# A nanobody against a Bacilli NAD(P)-binding domain

Exposed tryptophans and leucines offer a binder surfaces that gain from being shielded from water, while the aspartates and arginines beside them are costly to bury without a partner. That mixture was the problem posed by this site on an NAD(P)-binding domain-containing protein from Bacilli. The structures and binding effects described here came from computational prediction, so they are informed guesses and were never measured.

Target sequence: MKLAILAANGQIARIVENRILNEDQFKDVELTLMLRNSNRLSDLADNPRVTIIEGDLNNPADVEKAVKGQDMVFNAVIDHDDAGHNRPTHNIIDAMKKDGVNRLVLTNLLGIYDEVPGEFGKWNRDTCFGGTVTDDNAAVMSDKLAAESGLDYTTLRLPWLNDRNEVKYTITHKDDEFVGVSGSRQSIADVVLKIVADPTFGSNDSLGIADPNTQGSNRPVY

Starting nanobody sequence: QVQLVESGGGLVQPGGSLRLSCAASGITDGLKLWGWYRQAPGKQRELVARSFPAGLTDYADSVKGRFTISRDNDKSTVYLQMNSLKPEDTAVYYCNIEVINLRLMSPRESWGQGTQVTVSS

This is the structural model for those sequences.
Amino acid sequence: MKLAILAANGQIARIVENRILNEDQFKDVELTLMLRNSNRLSDLADNPRVTIIEGDLNNPADVEKAVKGQDMVFNAVIDHDDAGHNRPTHNIIDAMKKDGVNRLVLTNLLGIYDEVPGEFGKWNRDTCFGGTVTDDNAAVMSDKLAAESGLDYTTLRLPWLNDRNEVKYTITHKDDEFVGVSGSRQSIADVVLKIVADPTFGSNDSLGIADPNTQGSNRPVY
Amino acid sequence: QVQLVESGGGLVQPGGSLRLSCAASGITDGLKLWGWYRQAPGKQRELVARSFPAGLTDYADSVKGRFTISRDNDKSTVYLQMNSLKPEDTAVYYCNIEVINLRLMSPRESWGQGTQVTVSS
């Protein structure tokens, strides 16, 4: 299996890469890692399962180099390109359609459907979406573009993140109320790895991910 | 590292007014969530007012209609206008900022040293 990871030096991406390269269940997975300032991944440069591409998500040609010939594409960064009208999401979708690559995993955040309840939901909406969740928000639009693309997509809706040394989460789906407020970066990486191990997991779906024990907090849990 | 400097505290008679200022330096890229908190002797620190990145505001019930939070983004400064002050408003007032990087989904919080407000009886 060939996996492209975009924004490959992100904290979640590095956990995914480490587990793929060190766990026997993933021994047949080959990584193409695209990032800016690619010397930040020099520790992986000599691994025969790893190809490193210097590139920018805003450059369509760079994205196509990373996507071509892949079985799955994971974008590890949320598209917040309001000003450019979602250049990263458009570039990824366009390259995948052009090159016949169908399985897409996109990183996004809680609250893009106004699905976070209660007092914390209001805090999250006021903080992240300026009080109202609309298609003018790039993260909201990124999910919509993925859903309407015709690709076999998964949106990962991140909670507020911490670095607790644990894998602890529940999953909610697109029409569900979001459960929890926070989760560890290891927990998000675990969901990505479930999709890598079984590409039908999360197929054409939006997955809300958080530690259910954080439900009821009115602030992120660190 | 963000540093916060409060000013404008002092002694005032009941019914009087004060304006607190908090100037920030070293702010990094991200959304800025400003807050004023207070701590009276023997009590826990409590939220007084909050200014969200898009300019929405929220207030503690005990100060609604009397206090107004505002911000000047060009000066990296938040203000608290305190009118109709009561002895119950006596506390140390703290400025707070959360700088939020939505790529990291982790806020970074900073606090000021506090400024004393005393409403004399």

Numbering runs sequentially along each chain, without an antibody scheme. At the start, the binder's CDR1 and CDR2 loops faced a target helix carrying Trp123 and Asp126. CDR3 reached the target's strand residues Leu109, Trp160 and Leu161 and the neighbouring loops. Every replacement below was in the binder, and each variant was built on and compared with the best design so far.

## CDR2 and the strand surface around Trp160

The first variant combined p.Phe52Gln and p.Ser106Ile, and computed binding went down sharply. In CDR2, Phe52 had rested against the target's Trp123 and Asp126, whereas glutamine kept only Asp126. In CDR3, Ser106 had hydrogen-bonded to the target's Arg185 and Leu161 backbone, which isoleucine's side chain cannot do. With aromatic contact and hydrogen bonds lost together, neither replacement could be singled out.

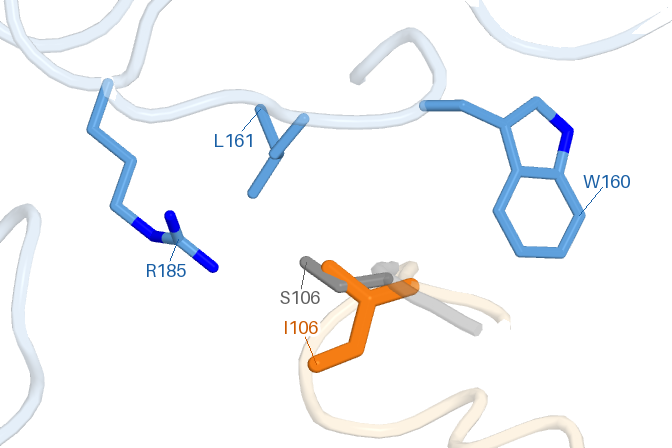
The p.Ser106Ile replacement beside target Trp160, Leu161 and Arg185, with the old side chain gray, the new one orange and the target's residues blue. Here and below, any dashes link polar atoms that lie close in one sampled model; a bond that most other predictions lack is treated as absent in the text.

In CDR2, p.Ala54Ser was predicted to be tolerated. Serine lay against the target's Gly130 just as alanine had, so the added hydroxyl apparently made little difference. With no gain, it was not kept.

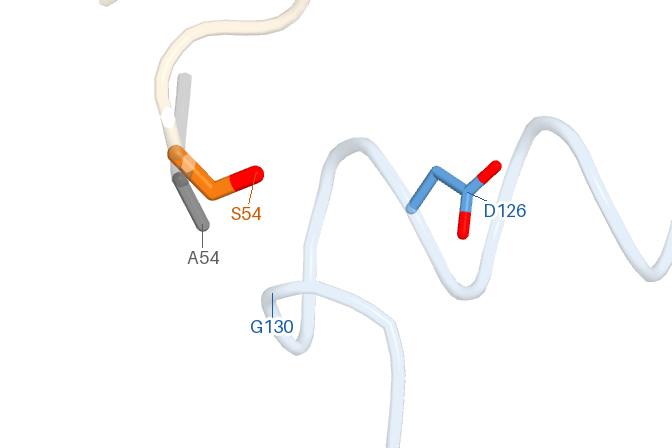
The p.Ala54Ser replacement with target Asp126 and Gly130.

With p.Ile100Thr in CDR3, the modelled interaction got much weaker. Ile100 had leaned on the target's Trp160, and the variant could not be placed reliably. Threonine is branched like isoleucine but smaller and polar, so this position probably needed a hydrocarbon surface against the indole ring.

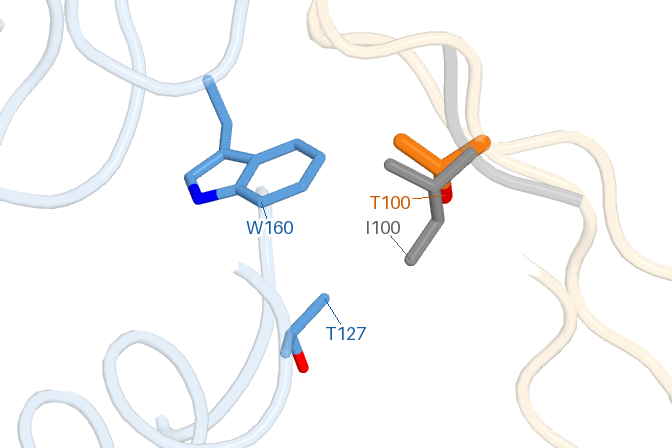
The p.Ile100Thr replacement with target Thr127 and Trp160.

Pairing p.Leu56Lys in CDR2 with p.Met105Leu in CDR3 was expected to hurt considerably. Leu56 had touched the target's Asp126. Lysine added a salt bridge to that residue but also came near the target's Lys122, a like charge. At binder position 105, leucine exchanged contact with target Ile78 for Leu158 and kept the backbone hydrogen bond to Leu161. The new salt bridge evidently did not offset the pair's costs.

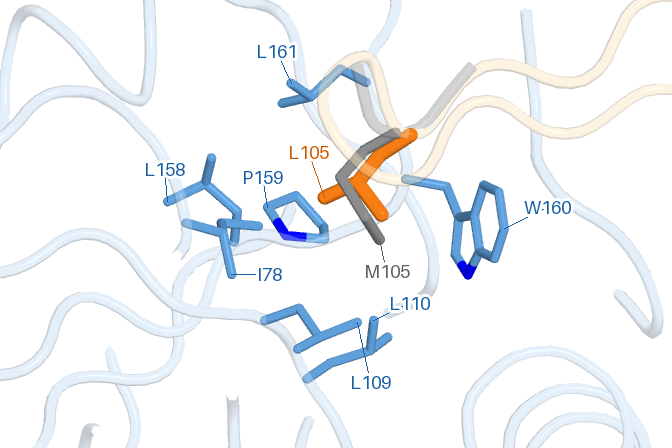
The p.Met105Leu replacement among target Ile78, Leu109, Leu158, Trp160 and Leu161.

## The His80 loop and the Trp123 helix

Together, p.Leu102Asp and p.Arg103Trp were predicted to diminish binding severely. These CDR3 residues had met the target's His80 and Val77, respectively, and no trustworthy arrangement emerged once they were replaced. Either the new negative charge or the rigid, bulky ring might have disturbed the loop's fit.

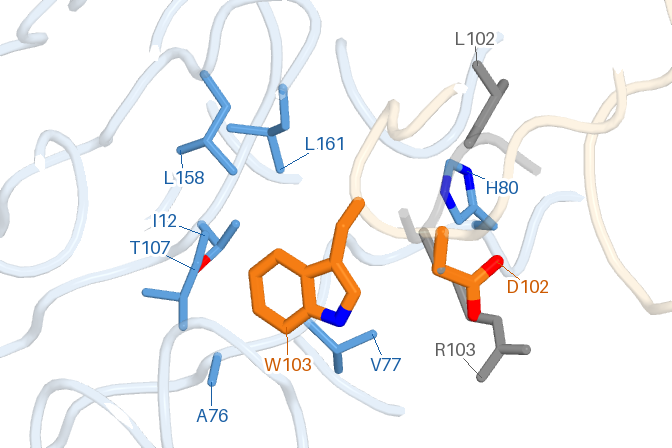
The p.Leu102Asp and p.Arg103Trp replacements near target Ala76, Val77 and His80.

Computed binding also fell steeply for p.Leu33Phe with p.Arg50Gln. In CDR1, phenylalanine still touched the target's Trp123, as leucine had, while binder position 50 went from grazing Trp123 to grazing Arg219. Some CDR3 contacts appeared, but the binder's Phe52 and Leu56 lost their hold on the helix. The larger ring may have displaced CDR2, although the glutamine could have contributed.

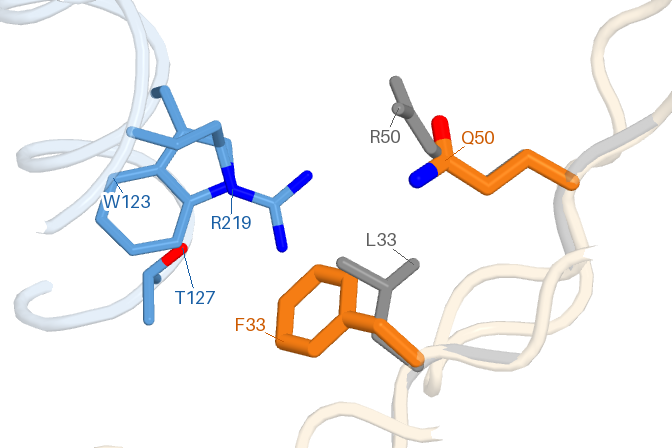
The p.Leu33Phe and p.Arg50Gln replacements with target Trp123, Thr127 and Arg219, the old binder overlaid on the new pose.

On its own, p.Arg103His made the modelled interaction weaker. Arginine had lain along the target's Val77, whereas histidine met His80, and the binder's Leu102 gained a backbone hydrogen bond to His80. The new contacts did not compensate, suggesting that arginine's reach or charge suited this loop better than a ring did.

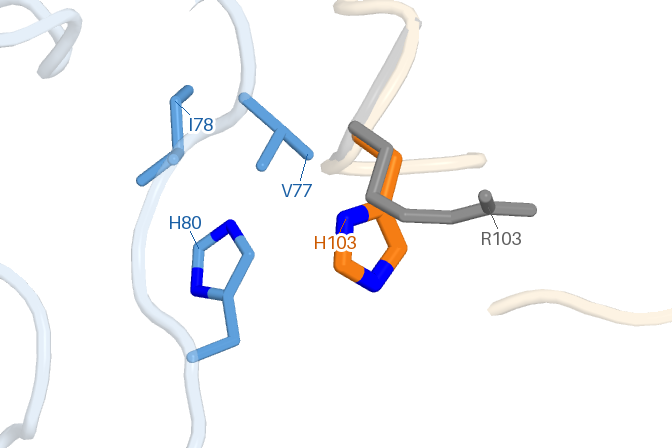
The p.Arg103His replacement with target Val77, Ile78 and His80.

Two CDR2 replacements, p.Pro53Phe and p.Leu56Ala, were predicted to be highly damaging in combination. Pro53 had only brushed the target's Asp126 and Thr127, while Leu56 had sat against Asp126. The variant's placement was too uncertain to interpret. Losing proline's constraint on the loop and shortening the leucine were both plausible causes.

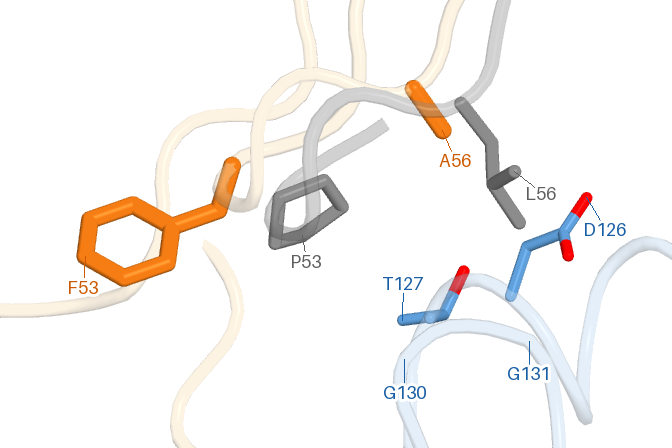
The p.Pro53Phe and p.Leu56Ala replacements with target Asp126, Thr127, Gly130 and Gly131.

## The Tyr222 edge and the Leu161 strand

The CDR3 replacement p.Pro107Leu was predicted to boost binding, and this variant became the best design so far. Proline had contacted the target's Trp160 and Tyr222; leucine bridged Trp123 and Tyr222. A longer nonpolar side chain and a freer backbone may have fitted these aromatic rings better. The binder's Ser106 lost its hydrogen bonds to target Leu161 and Arg185, so those bonds appeared dispensable in this setting.

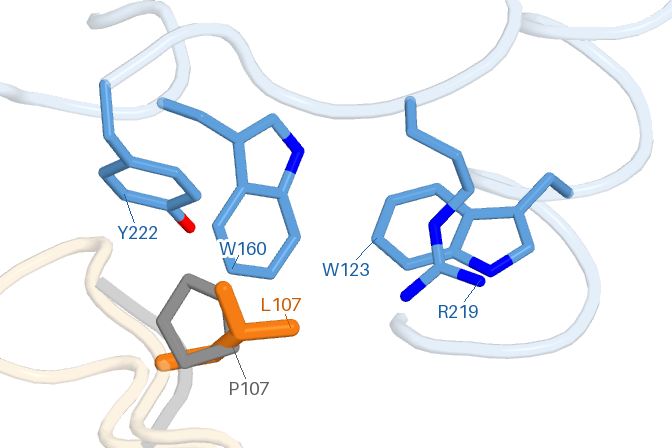
The p.Pro107Leu replacement with target Trp123, Trp160, Arg219 and Tyr222.

With Leu107 in place, p.Phe52Tyr plus p.Glu98Lys left computed binding essentially unchanged, and neither was kept. Tyrosine preserved the contacts with target Trp123 and Asp126. In CDR3, Lys98 gave up glutamate's salt bridge to target Arg219 and found no stable partner, while the binder's Asp58 paired with target Lys122. The original bridge seemed expendable, though compensation could have hidden its value.

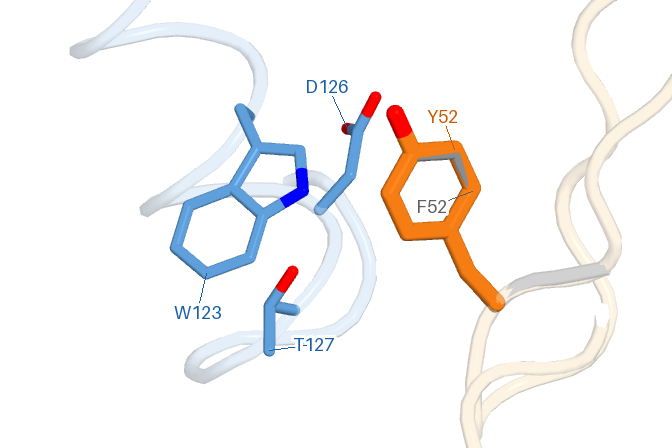
The p.Phe52Tyr replacement with target Trp123, Asp126 and Thr127.

The p.Met105Val variant was predicted to bind about as well as the best design so far and was set aside. Methionine had spread across target Ile78, Leu109, Leu158, Trp160 and Leu161. The shorter valine touched Leu158, Pro159 and Trp160, yet retained the backbone hydrogen bond to Leu161. That bond, which needs no particular side chain, may explain the tolerance.

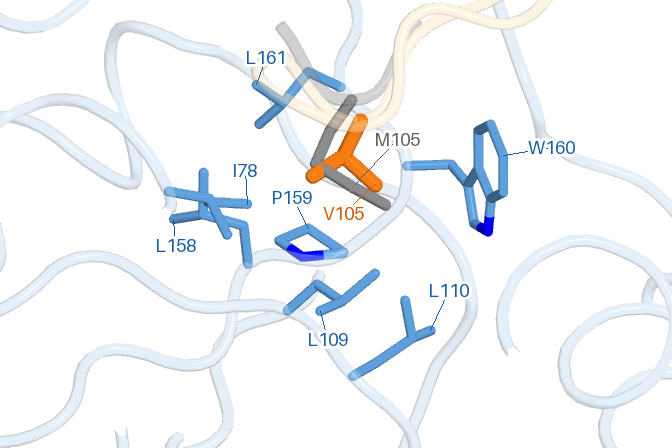
The p.Met105Val replacement among target Ile78, Leu109, Leu158, Pro159, Trp160 and Leu161.

Tried alone, p.Met105Leu had no appreciable effect on the modelled interaction, so methionine stayed. Leucine lost target Trp160 but kept the other nonpolar neighbours and the Leu161 backbone bond. This pointed to p.Leu56Lys as the likelier liability in their earlier pairing, with the caution that binder position 107 had since changed.

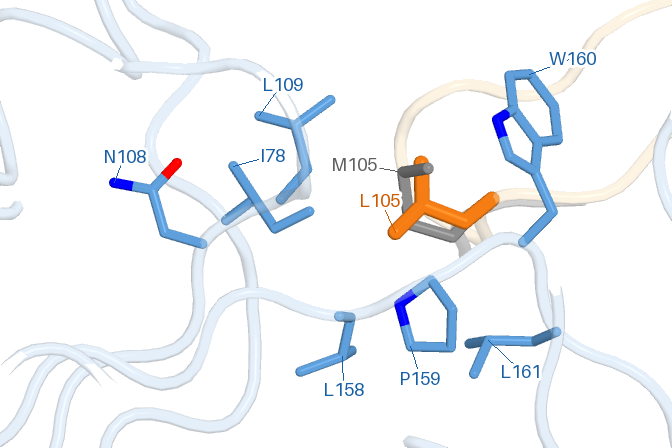
The p.Met105Leu replacement among target Ile78, Leu109, Leu158, Trp160 and Leu161.

## The helix face and the Val77 loop

Computed binding dropped a long way with p.Phe52Val. Phenylalanine had covered target Trp123 and Asp126, but valine hardly reached Asp126 and missed the tryptophan. Being nonpolar was therefore not enough. Considered alongside the glutamine and tyrosine variants, this suggested a need for an aromatic ring large enough to reach Trp123.

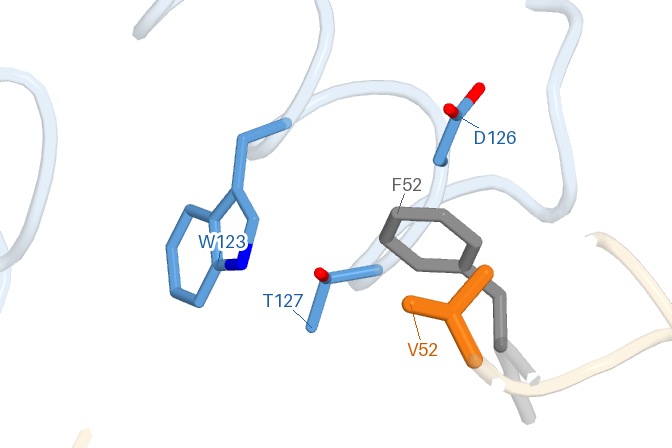
The p.Phe52Val replacement with target Trp123, Asp126 and Thr127.

The combination of p.Leu33Phe and p.Ser106Arg was expected to hurt badly. Binder position 33 moved from target Trp123 to Thr127, and Arg106, like the serine before it, made only glancing contact. The binder's Phe52 again lost Trp123. Seeing this in both Phe33 variants supported crowding as an explanation, although that replacement was never isolated.

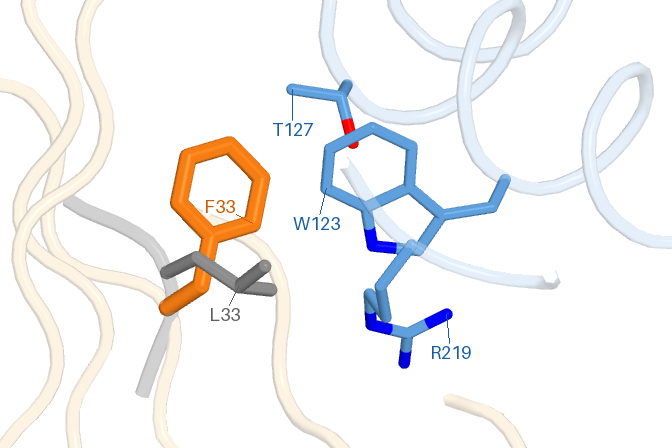
The p.Leu33Phe replacement with target Trp123, Thr127 and Arg219.

In CDR3, p.Glu98Leu with p.Leu104Phe made the modelled interaction stronger, and both were carried into the new best design so far. Leu98 gave up the salt bridge to target Arg219 and only skimmed Trp123 and Tyr222. Phe104 settled against target Val77, where Leu104 had instead made a backbone hydrogen bond to Arg185.

The surroundings shifted too. The binder's Arg103 formed a salt bridge with target Asp81, and its Glu109 hydrogen-bonded to Tyr222. Binder Arg50 no longer sat near the like-charged Arg219, while Leu107 left Trp123. The gain could have come from either replacement or from this broader rearrangement.

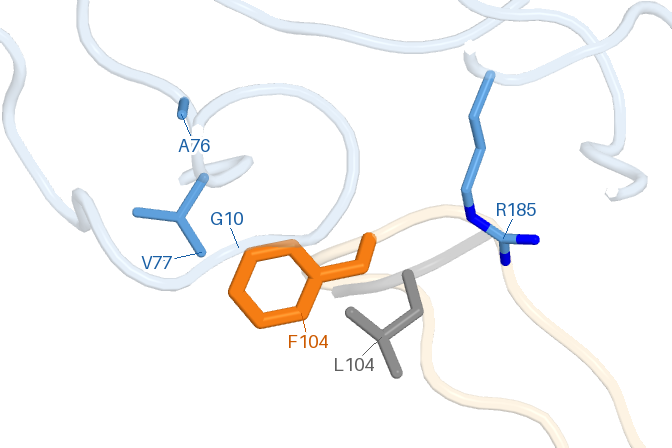
The p.Leu104Phe replacement with target Gly10, Ala76, Val77 and Arg185.

Back in CDR2, p.Leu56Glu was predicted to diminish binding. Leucine's contact with target Asp126 gave way to two negative charges close together, making repulsion a likely cause. Since the lysine and alanine variants had also fared poorly, albeit with second replacements, leucine's uncharged bulk probably mattered as well.

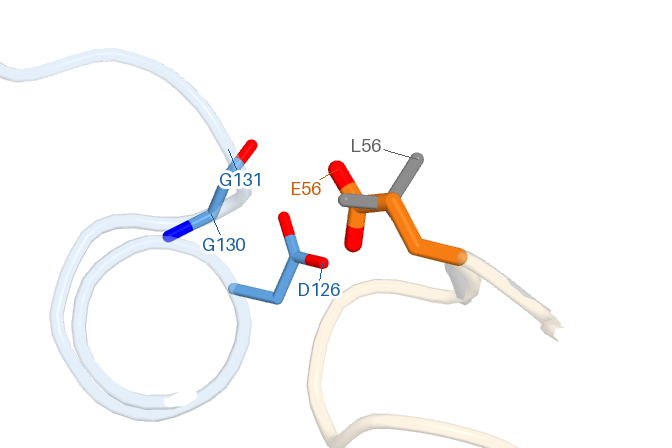
The p.Leu56Glu replacement with target Asp126, Gly130 and Gly131.

For p.Ala54Ser with p.Phe104Gln, computed binding went down. Binder position 54 remained marginal near target Gly130. Gln104 lost the ring's contact with Val77 and merely brushed target Gln11, Leu161 and Arg185. Because Ser54 had been neutral in an earlier background, the loss of nonpolar contact at position 104 was the more probable cause.

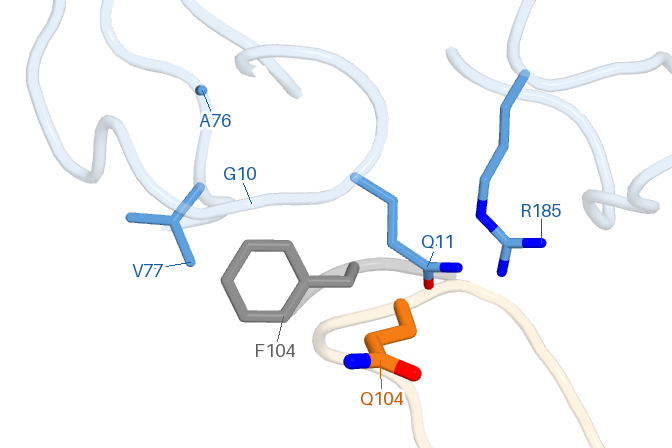
The p.Phe104Gln replacement with target Gly10, Gln11, Ala76, Val77 and Arg185.

## What this target wants from a binder

The best design overall carried p.Glu98Leu, p.Leu104Phe and p.Pro107Leu. It was predicted to bind far more strongly than the starting nanobody, with a confidently modelled interface.

Final nanobody sequence: QVQLVESGGGLVQPGGSLRLSCAASGITDGLKLWGWYRQAPGKQRELVARSFPAGLTDYADSVKGRFTISRDNDKSTVYLQMNSLKPEDTAVYYCNILVINLRFMSLRESWGQGTQVTVSS

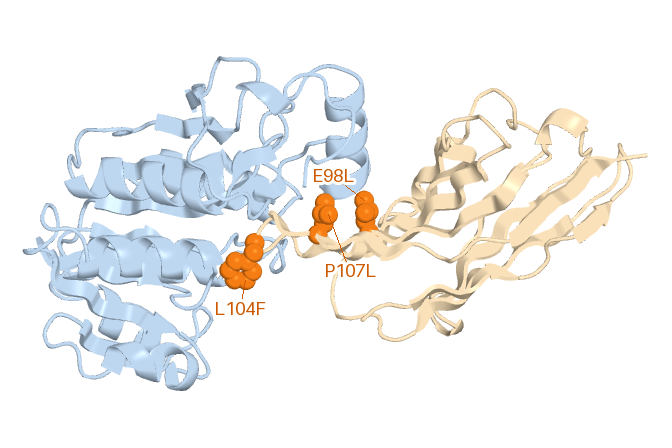
The whole final complex, with the target pale blue, the binder pale orange and the side chains that differ from the start as orange spheres.

Against the target's Trp123 and Asp126 helix, the predictions favored an aromatic residue at binder position 52, flanked by leucines at 33 and 56. Over the strands, they favored Ile100 against target Trp160 and a nonpolar residue at 105 whose backbone bonded to Leu161; methionine, leucine and valine all served.

At the edges, the favored binder placed Phe104 on target Val77, Arg103 beside Asp81, and Leu102 against His80, Cys128 and Trp160. Its Leu107 finally lay against Trp160, Pro220 and Tyr222, while its Glu109 paired with Arg219, leaving no evident need for an acid at binder position 98.

The predictions argued against shrinking binder position 52, making 100 polar, putting an acid at 56 or replacing Arg103 with a ring. Less directly, they disfavored extra bulk at 33, lysine at 56 and a polar side chain at 104. Overall, they favored well-fitted nonpolar contact with the target's exposed rings and aliphatic patches, even at the cost of an individual hydrogen bond or salt bridge.